# A nanobody against a REP-associated tyrosine transposase

The target was a REP-associated tyrosine transposase from Gammaproteobacteria. Its binding site comprised several β-strands, a neighboring helical surface and arginine-rich loops.

Target sequence: MSRYRRAHVPGATYFFTVNLLNRRSDLLVRHVDLLRETVRATRSRHPFHIDAWVVLPDHMHCVWTLPDGNADFALRWKVIKFAFARRLPKTEILTATQRSRGERGIWQRRYWEHLIQDELDYRHHVDYVHRKYAIHEHHLLTAGCFV

Starting nanobody: QVQLQESGGGLVQAGGSLTLSCAVSGLTSSVNALGWFRQAPGKEREFVAAIDTISSSTYYTDSVKGRFTISRDNAKNTVFLQMNSLKPEDTAVYYCAAFSGGTSSFDFGVDAVDYWGQGTQVTVSS

This is the structural model for those sequences.
């Protein structure tokens, strides 16, 4: 039994929550431009449509639609997480654990994945992402939608 | 920080009903589901039920389907587990749980739980 085998649907739409390992960090918003660049570079090699994406200080939520014939969101996350962690300024790598573990010292290893079931489910998740963006833009001055 | 406080446990006869409550405070947007686990004496903690915080979709382990119902009162930040047709094998400590670690909406394991309640004892007598 594997949780990822049941989510392997080519061309489908997925909701994700992805967390930093340090849940008190604001690293994602401090380096949101690096994250944007990393996502753009990843999409160039491994296309997917961004339906919605919000970046919060220590986690992010997004809705992606994968291309027809492709269900490999795990590869896309692997590339994004690795590229972001590798390109962080050395001033952000503060512990021996972070230095020795690479991207696993930055990111929580697992992430929440949800296969969007229908139009109502899609709307619920996209509205959720937009609501989180609106709240944090008001209060934290960060978070952007990726286009 | 997320805090979970269970209540409503107790002693009940087989065939009876009981409602567990979990008061949730400090809920963050990184929490994708709330739910219940249970641990019988000498056994590992096992998944019982979960509710998705966005869609309100519900999930149950097979042994409780049709007997237990999970629900949520968003206004009060409270999660409920309605337990009907209770059996002696339902005897366990029941734990409220919050899922912000990695899982899929169809695969709820203990390793996906970031926050646990203290537990409430449910005892079903024959």
């Amino acid at each position: 039994m594997s949780r990822y085998r049941r989510a392997h649907v080519p061309g489908a739409t997925y909701f994700f929550t992805v967390n930093l390992l340090n849940r008190r960090s604001d690293l994602l918003v401090r380096h949101v431009d690096l994250l944007r660049e990393t996502v753009r570079a990843t999409r160039s090699r491994h296309p997917f449509h961004i339906d919605a994406w919000v970046v919060l200080p220590d986690h992010m939520h997004c809705v992606w639609t994968l291309p027809d014939g492709n269900a490999d969101f795990a590869l896309r996350w692997k590339v994004i997480k690795f590229a972001f962690a590798r390109r962080l300024p050395k001033t952000e790598i503060l512990t021996a654990t972070q230095r020795s573990r690479g991207e696993r010292g930055i990111w929580q290893r697992r992430y929440w994945e949800h296969l969007i079931q229908d139009e109502l489910d899609y709307r619920h998740h996209v509205d959720y992402v937009h609501r989180k963006y609106a709240i944090h833009e008001h209060h934290l001055l960060t978070a952007g939608c990726f286009v | 920080q997320v805090q979970l406080q269970e209540s409503g446990g107790g002693l009940v006869q087989a065939g009876g009903s009981l409602t567990l409550s979990c008061a949730v405070s400090g809920l963050t947007s990184s929490v994708n589901a709330l739910g219940w686990f249970r641990q019988a004496p000498g056994k590992e903690r096992e998944f019982v039920a979960a509710i998705d915080t966005i869609s309100s979709s519900t999930y149950y382990t097979d042994s409780v389907k049709g007997r237990f119902t999970i629900s949520r009162d968003n206004a009060k930040n409270t999660v409920f587990l309605q337990m009907n047709s209770l059996k002696p094998e339902d005897t366990a400590v029941y734990y409220c749980a919050a899922f912000s670690g990695g899982t899929s909406s169809f695969d709820f394991g203990v390793d996906a739980v970031d926050y646990w309640g203290q537990g409430t004892q449910v005892t079903v007598s024959s």

Residues are numbered sequentially along each chain, not by an antibody scheme. All structures and binding changes here came from computer prediction, not measurement.

At the start, the nanobody's CDR1 lay against target Thr17, His59 and Trp112, CDR2 reached Phe15 and the helical surface, and CDR3 ran along the strand bearing Glu113. Each round altered the incumbent, the best design so far, and was judged against it.

## Round 1: aspartate 114 to glutamate

Replacing aspartate 114 with glutamate in CDR3 increased predicted affinity. The aspartate had only grazed target Arg23 and Gln108, whereas the glutamate formed a salt bridge with Arg23. One extra methylene probably brought the same negative charge within reach. This variant became the incumbent.

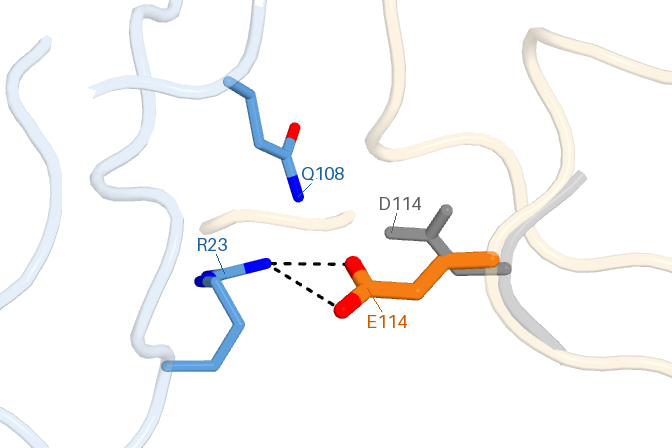
Aspartate 114 (old, gray) to glutamate (new, orange), with target Arg23 and Gln108 in blue. These views use one predicted model apiece and draw its polar contacts as dashes; a bond that most other predictions lack is treated as absent in the text.

## Round 2: serine 30 to valine, serine 100 to threonine

Serine 30 to valine in CDR1, together with serine 100 to threonine in CDR3, was predicted to be helpful. Position 30 gave up a hydrogen bond to target Arg23, stayed against His59 and added packing against Asn19. Position 100 exchanged a backbone hydrogen bond to target Asn19 for backbone and side-chain bonds to Gln108. Binder Gly102 and Thr103 also gained bonds to target Glu113, while binder Ser29 lost its hold on target Tyr128 and Lys132.

Both new residues are β-branched and may have steadied their loops, but their contributions could not be separated. Both were carried forward.

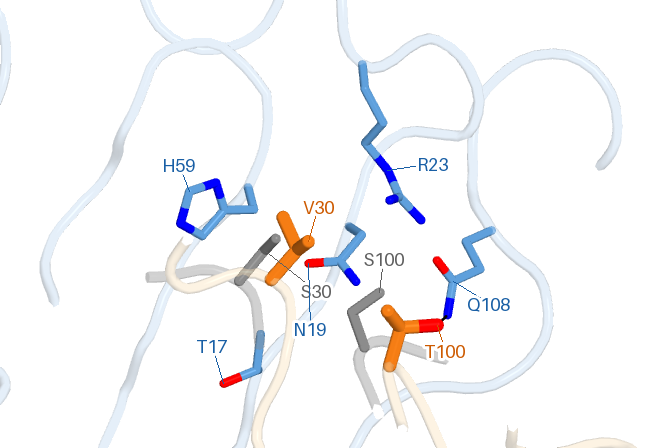
Serine 30 to valine and serine 100 to threonine, with target Asn19, Arg23, His59 and Gln108.

## Round 3: serine 105 to lysine

Serine 105 to lysine in CDR3 was predicted to be harmless, with no clear gain. The serine had merely brushed target Glu113, and the lysine found no lasting partner. Elsewhere, binder Asp107 and Asp111 gained salt bridges to target Arg110 and Arg109, respectively, while binder Thr103 lost a bond to Glu113. The incumbent stayed.

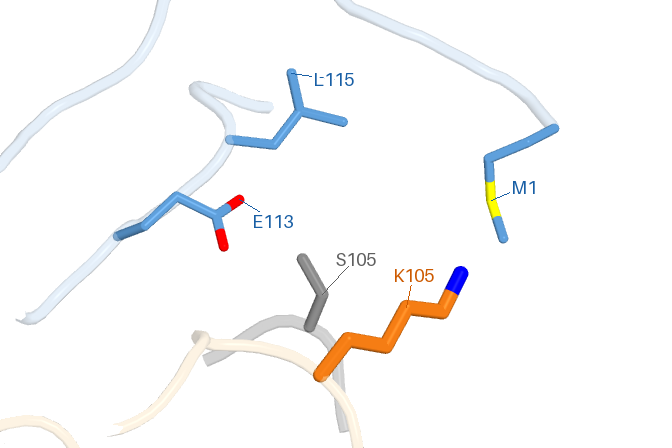
Serine 105 to lysine, with target Met1, Glu113 and Leu115.

## Round 4: serine 29 to aspartate, asparagine 32 to glutamine

The calculation disfavored the CDR1 pair of serine 29 to aspartate and asparagine 32 to glutamine. Aspartate gained a salt bridge to target Lys132 but lost the serine's hydrogen bonds to His59 and His61. Glutamine preserved the asparagine's contacts with target Thr17 and Trp112. The salt bridge may have been a poor trade, although the longer glutamine could also have fitted less well. Neither was kept.

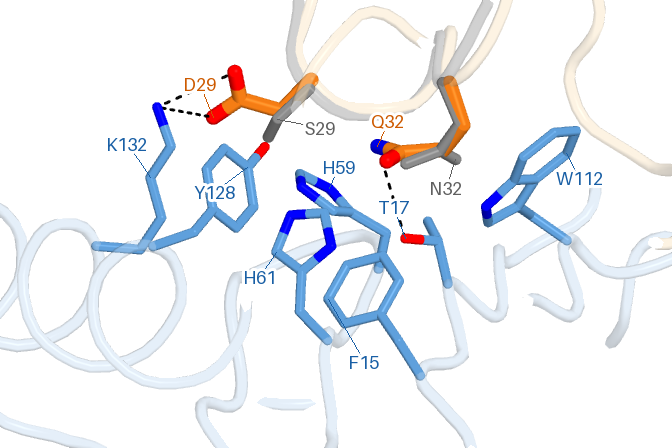
Serine 29 to aspartate and asparagine 32 to glutamine, with target Thr17, His59, His61, Trp112 and Lys132.

## Round 5: threonine 100 to arginine

Predicted affinity decreased sharply with threonine 100 to arginine. Both hydrogen bonds to target Gln108 disappeared, as did bonds from binder residues 102 to 104 to target Glu113. A long, positive side chain near target Arg23 plausibly unsettled the loop. Threonine was retained.

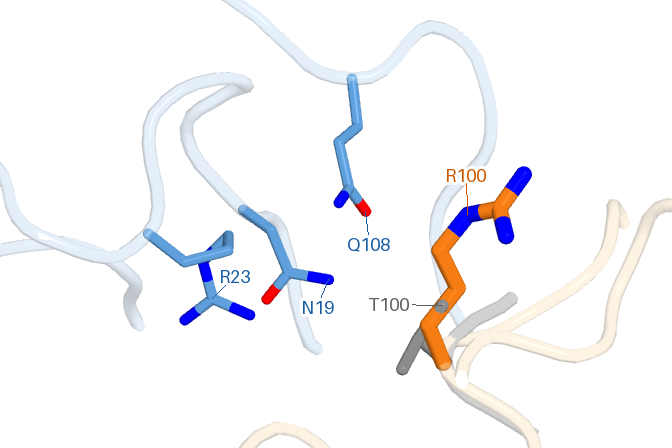
Threonine 100 to arginine, with target Asn19, Arg23 and Gln108.

## Round 6: isoleucine 54 to phenylalanine, aspartate 111 to tyrosine

Isoleucine 54 to phenylalanine in CDR2, with aspartate 111 to tyrosine in CDR3, was predicted to be very harmful. The isoleucine had nestled against target Phe15, His125 and Tyr128, and the aspartate had paired with Arg110. The variant could not be placed reliably on the target, so crowding and loss of charge both remained possible causes. It was discarded.

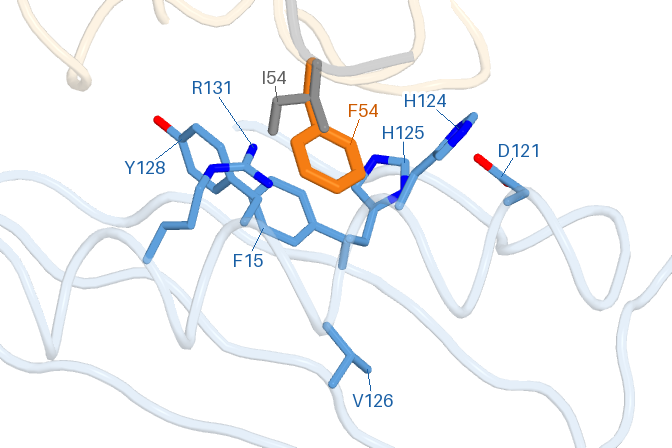
Isoleucine 54 to phenylalanine, overlaid on the incumbent's pose, with target Phe15, His124, His125 and Tyr128.

## Round 7: serine 104 to aspartate

Serine 104 to aspartate in CDR3 was strongly disfavored by the calculation and was dropped. The serine had packed against target Trp112 and His114, hydrogen-bonded to His114 and paired its backbone with that of Glu113. No dependable binding mode emerged for the variant. A carboxylate may have been costly to bury so close to the acidic Glu113.

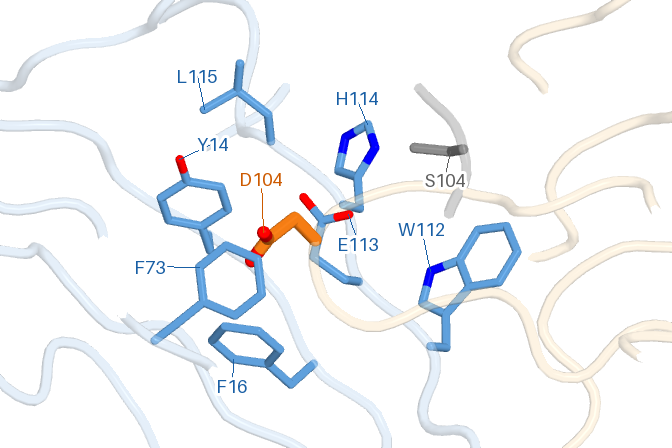
Serine 104 to aspartate, overlaid on the incumbent's pose, with target Trp112, Glu113 and His114.

## Round 8: isoleucine 54 to valine, threonine 100 to leucine

Combining isoleucine 54 to valine with threonine 100 to leucine greatly decreased predicted affinity. The model found no convincing complex. Valine shortened the side chain facing target Phe15, His125 and Tyr128, while leucine added bulk and removed the hydroxyl that had bonded to Gln108. This round alone could not say which mattered, and the incumbent remained.

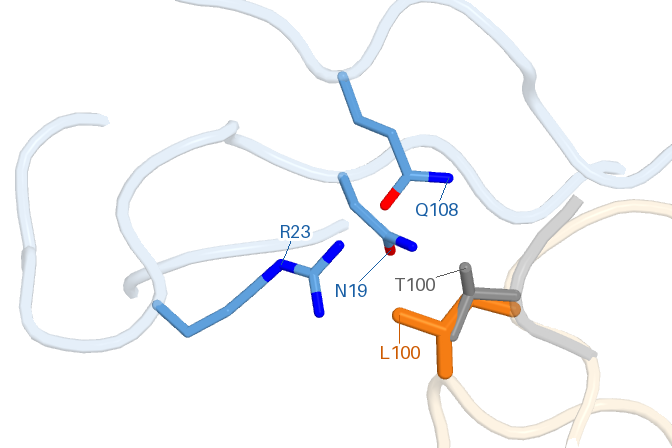
Threonine 100 to leucine, overlaid on the incumbent's pose, with target Asn19, Arg23 and Gln108.

## Round 9: serine 104 to glycine

Serine 104 to glycine left predicted affinity essentially unchanged. Glycine only skimmed target Glu113, giving up the serine's contacts with Trp112 and His114. The contacts did not explain this tolerance, which suggested that the hydroxyl was dispensable. With nothing gained, serine stayed.

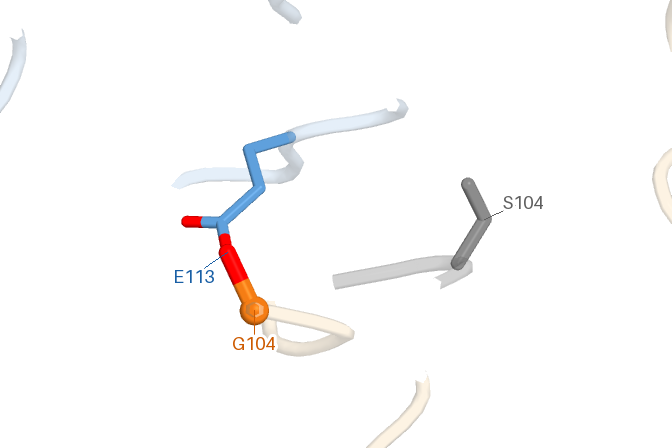
Serine 104 to glycine, with the incumbent overlaid on the variant's pose beside target Glu113.

## Round 10: serine 105 to threonine

The calculation neither favored nor disfavored serine 105 to threonine. A faint contact with target Glu113 gave way to equally faint ones with Ala7 and Leu115. As with lysine, the position seemed to contribute little, and the replacement was not adopted.

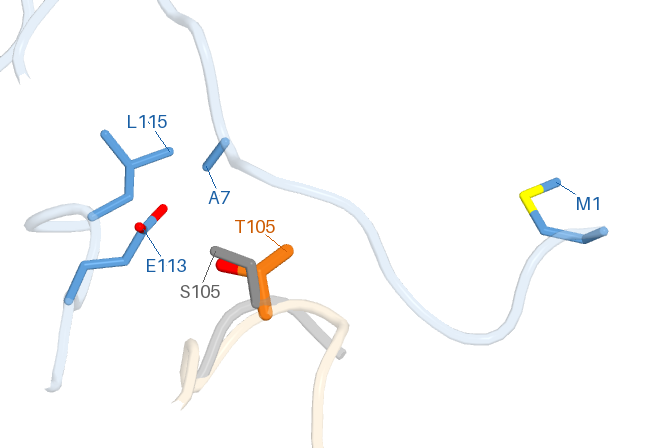
Serine 105 to threonine, with target Ala7, Glu113 and Leu115.

## Round 11: threonine 103 to serine

Threonine 103 to serine in CDR3 was favored by the calculation. Serine kept the hydrogen bond to the side chain of target Glu113 but lost the one to its backbone, and binder Asp107 gained a salt bridge to target Arg110. That bridge had appeared without benefit in round 3, so it was an incomplete explanation. Removing a methyl group may have let the loop settle more comfortably. This variant became the incumbent.

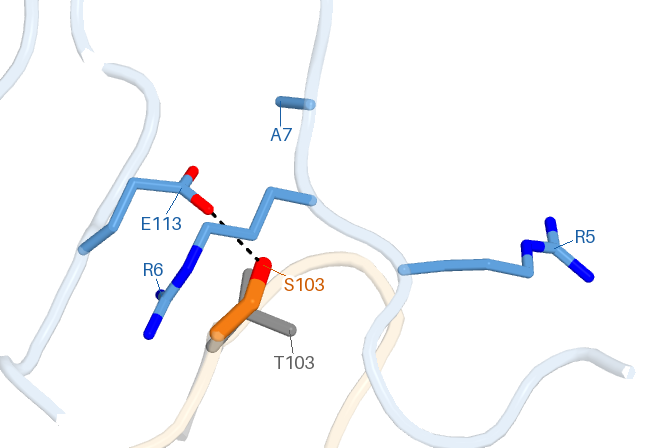
Threonine 103 to serine, with target Arg5, Arg6, Ala7 and Glu113.

## Round 12: serine 104 to phenylalanine

Serine 104 to phenylalanine was predicted to be harmful. It preserved packing against target Trp112 and backbone pairing with Glu113 but lost contact with His114. Since glycine had lost that contact without penalty, the ring's bulk was the likelier problem. Serine was retained.

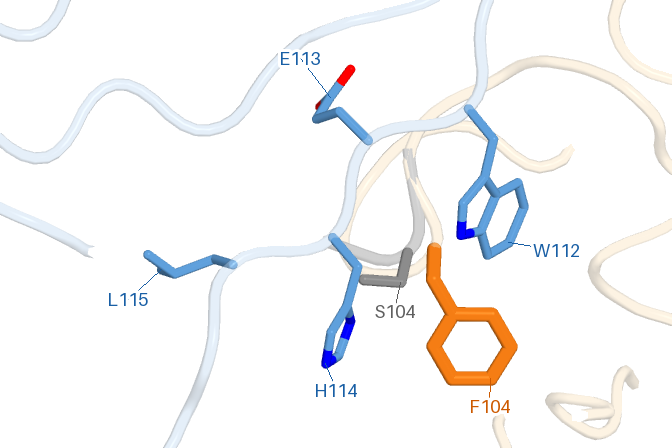
Serine 104 to phenylalanine, with target Trp112, Glu113, His114 and Leu115.

## Round 13: alanine 33 to aspartate

Alanine 33 to aspartate in CDR1 brought a steep decrease in predicted affinity. The alanine's methyl group had rested on target Trp112, and the variant had no trustworthy bound arrangement. A larger, charged group was probably ill suited to that aromatic surface. Alanine stayed.

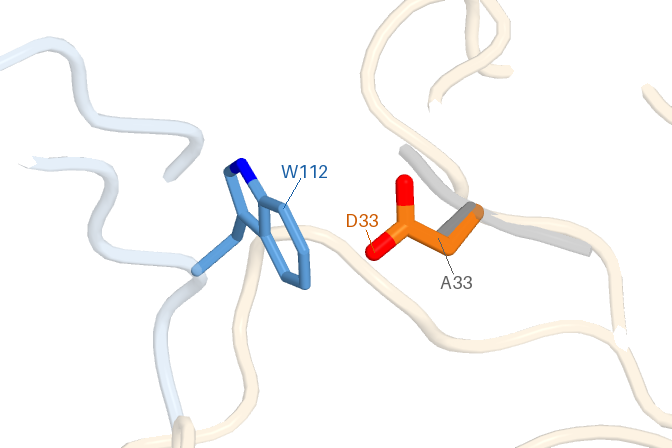
Alanine 33 to aspartate, overlaid on the incumbent's pose, with target Trp112.

## Round 14: isoleucine 54 to valine

On its own, isoleucine 54 to valine was predicted to be harmless, though no improvement. Valine still packed against target Phe15, His125 and Tyr128. This pointed to binder Leu100 as the likelier cause of the loss in round 8, although the incumbent had since changed at position 103. Isoleucine was kept.

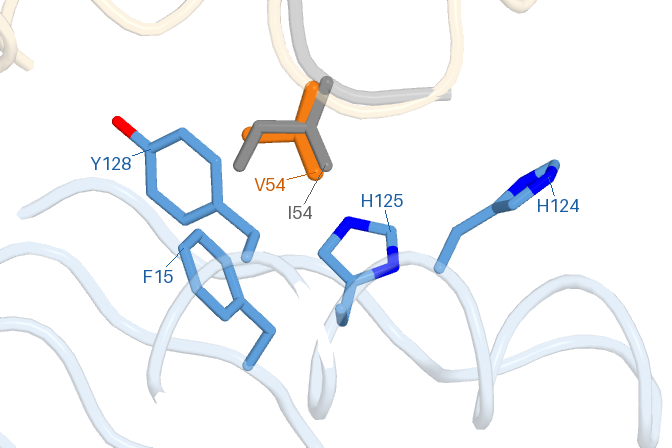
Isoleucine 54 to valine, with target Phe15, His124, His125 and Tyr128.

## Round 15: glutamate 114 to aspartate

Reverting glutamate 114 to aspartate was predicted to be very harmful. The salt bridge to target Arg23 vanished. Binder Thr100 also lost its bonds to target Gln108, and binder Val30 its packing against Asn19. The glutamate's reach apparently helped hold neighboring contacts in place, and it was retained.

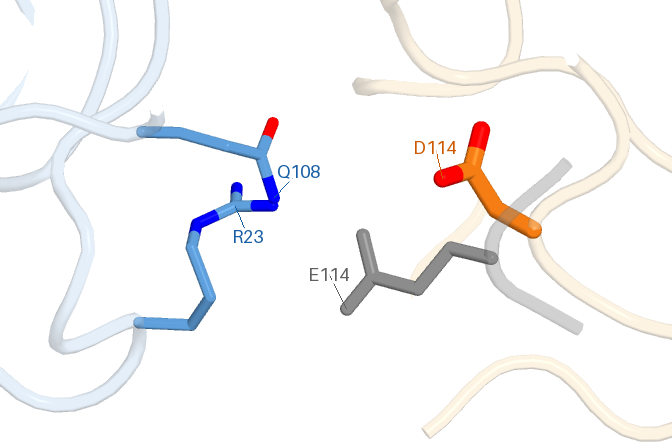
Glutamate 114 to aspartate, with target Arg23 and Gln108.

## Round 16: threonine 100 to valine, aspartate 111 to asparagine

The calculation strongly disfavored threonine 100 to valine combined with aspartate 111 to asparagine. The nanobody docked differently: position 100 left target Gln108 for Phe15 and Tyr128, and position 111 left Arg110 for Arg23. Both replacements roughly preserved shape, suggesting that the hydroxyl, the charge or both had helped set the orientation. The incumbent stood.

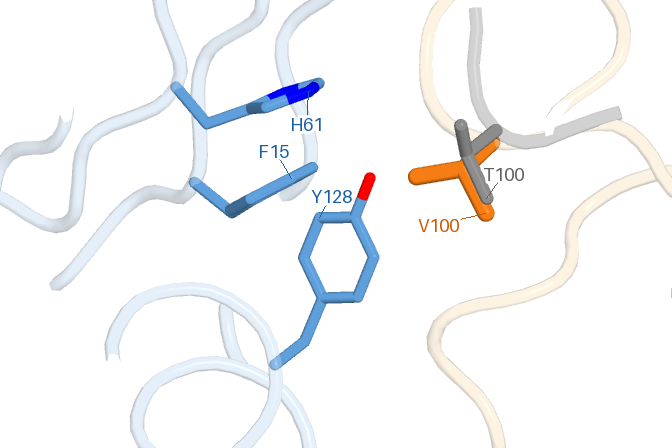
Threonine 100 to valine, with the incumbent overlaid on the variant's pose beside target Phe15, His61 and Tyr128.

## Round 17: serine 29 to alanine, serine 104 to histidine

Predicted affinity decreased greatly with serine 29 to alanine plus serine 104 to histidine. Alanine lost the hydrogen bond to target His59. Histidine bonded to target His114 and the backbone of Leu115, but lost the backbone pairing with Glu113 and the packing against Trp112. Either replacement could have been responsible, and neither was kept.

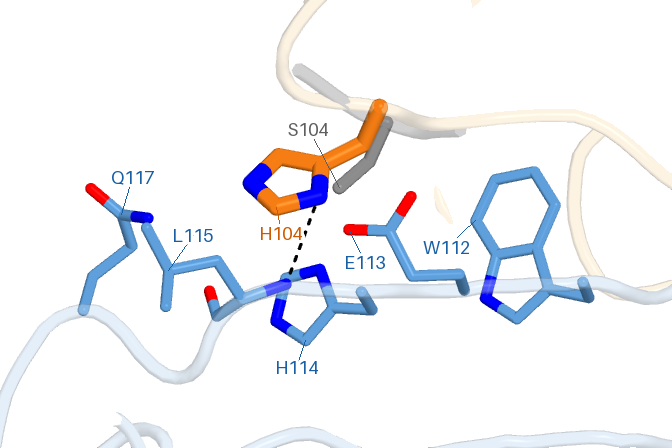
Serine 104 to histidine, with target Trp112, Glu113, His114 and Leu115.

## The final design

The best design came from round 11 and carried Val30, Thr100, Ser103 and Glu114. Its predicted affinity was far above that of the starting nanobody, and its interface was modelled with confidence.

Final sequence: QVQLQESGGGLVQAGGSLTLSCAVSGLTSVVNALGWFRQAPGKEREFVAAIDTISSSTYYTDSVKGRFTISRDNAKNTVFLQMNSLKPEDTAVYYCAAFTGGSSSFDFGVDAVEYWGQGTQVTVSS

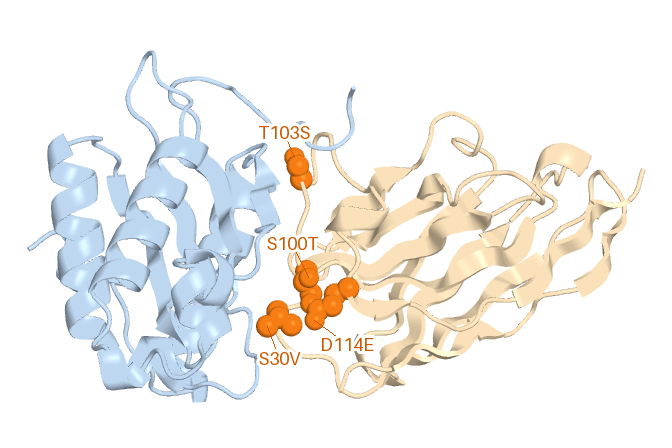
The final complex, with the target pale blue, the nanobody pale orange and side chains that differ from the start as orange spheres.

## What this target wants from a binder

The predictions favored a CDR3 that paired its backbone with the target's Glu113 strand and offered acids to nearby arginines. Binder position 114 needed glutamate's length to reach target Arg23. Aspartate at 111 paired with target Arg110, though it was never replaced alone. Small residues were preferred along the loop: threonine at 100 facing target Gln108, serine at 103, and serine or glycine at 104. Position 105 was permissive.

In the other loops, the favored design set binder Ser29 and Val30 against target His59, and Asn32 and Ala33 against target Trp112. Either isoleucine or valine at 54 suited the aromatic patch around target Phe15.

The predictions argued against aspartate at 33, 104 or 114, arginine and probably leucine at 100, and bulky rings at 104. They favored modest adjustments of length and shape that preserved the existing polar network.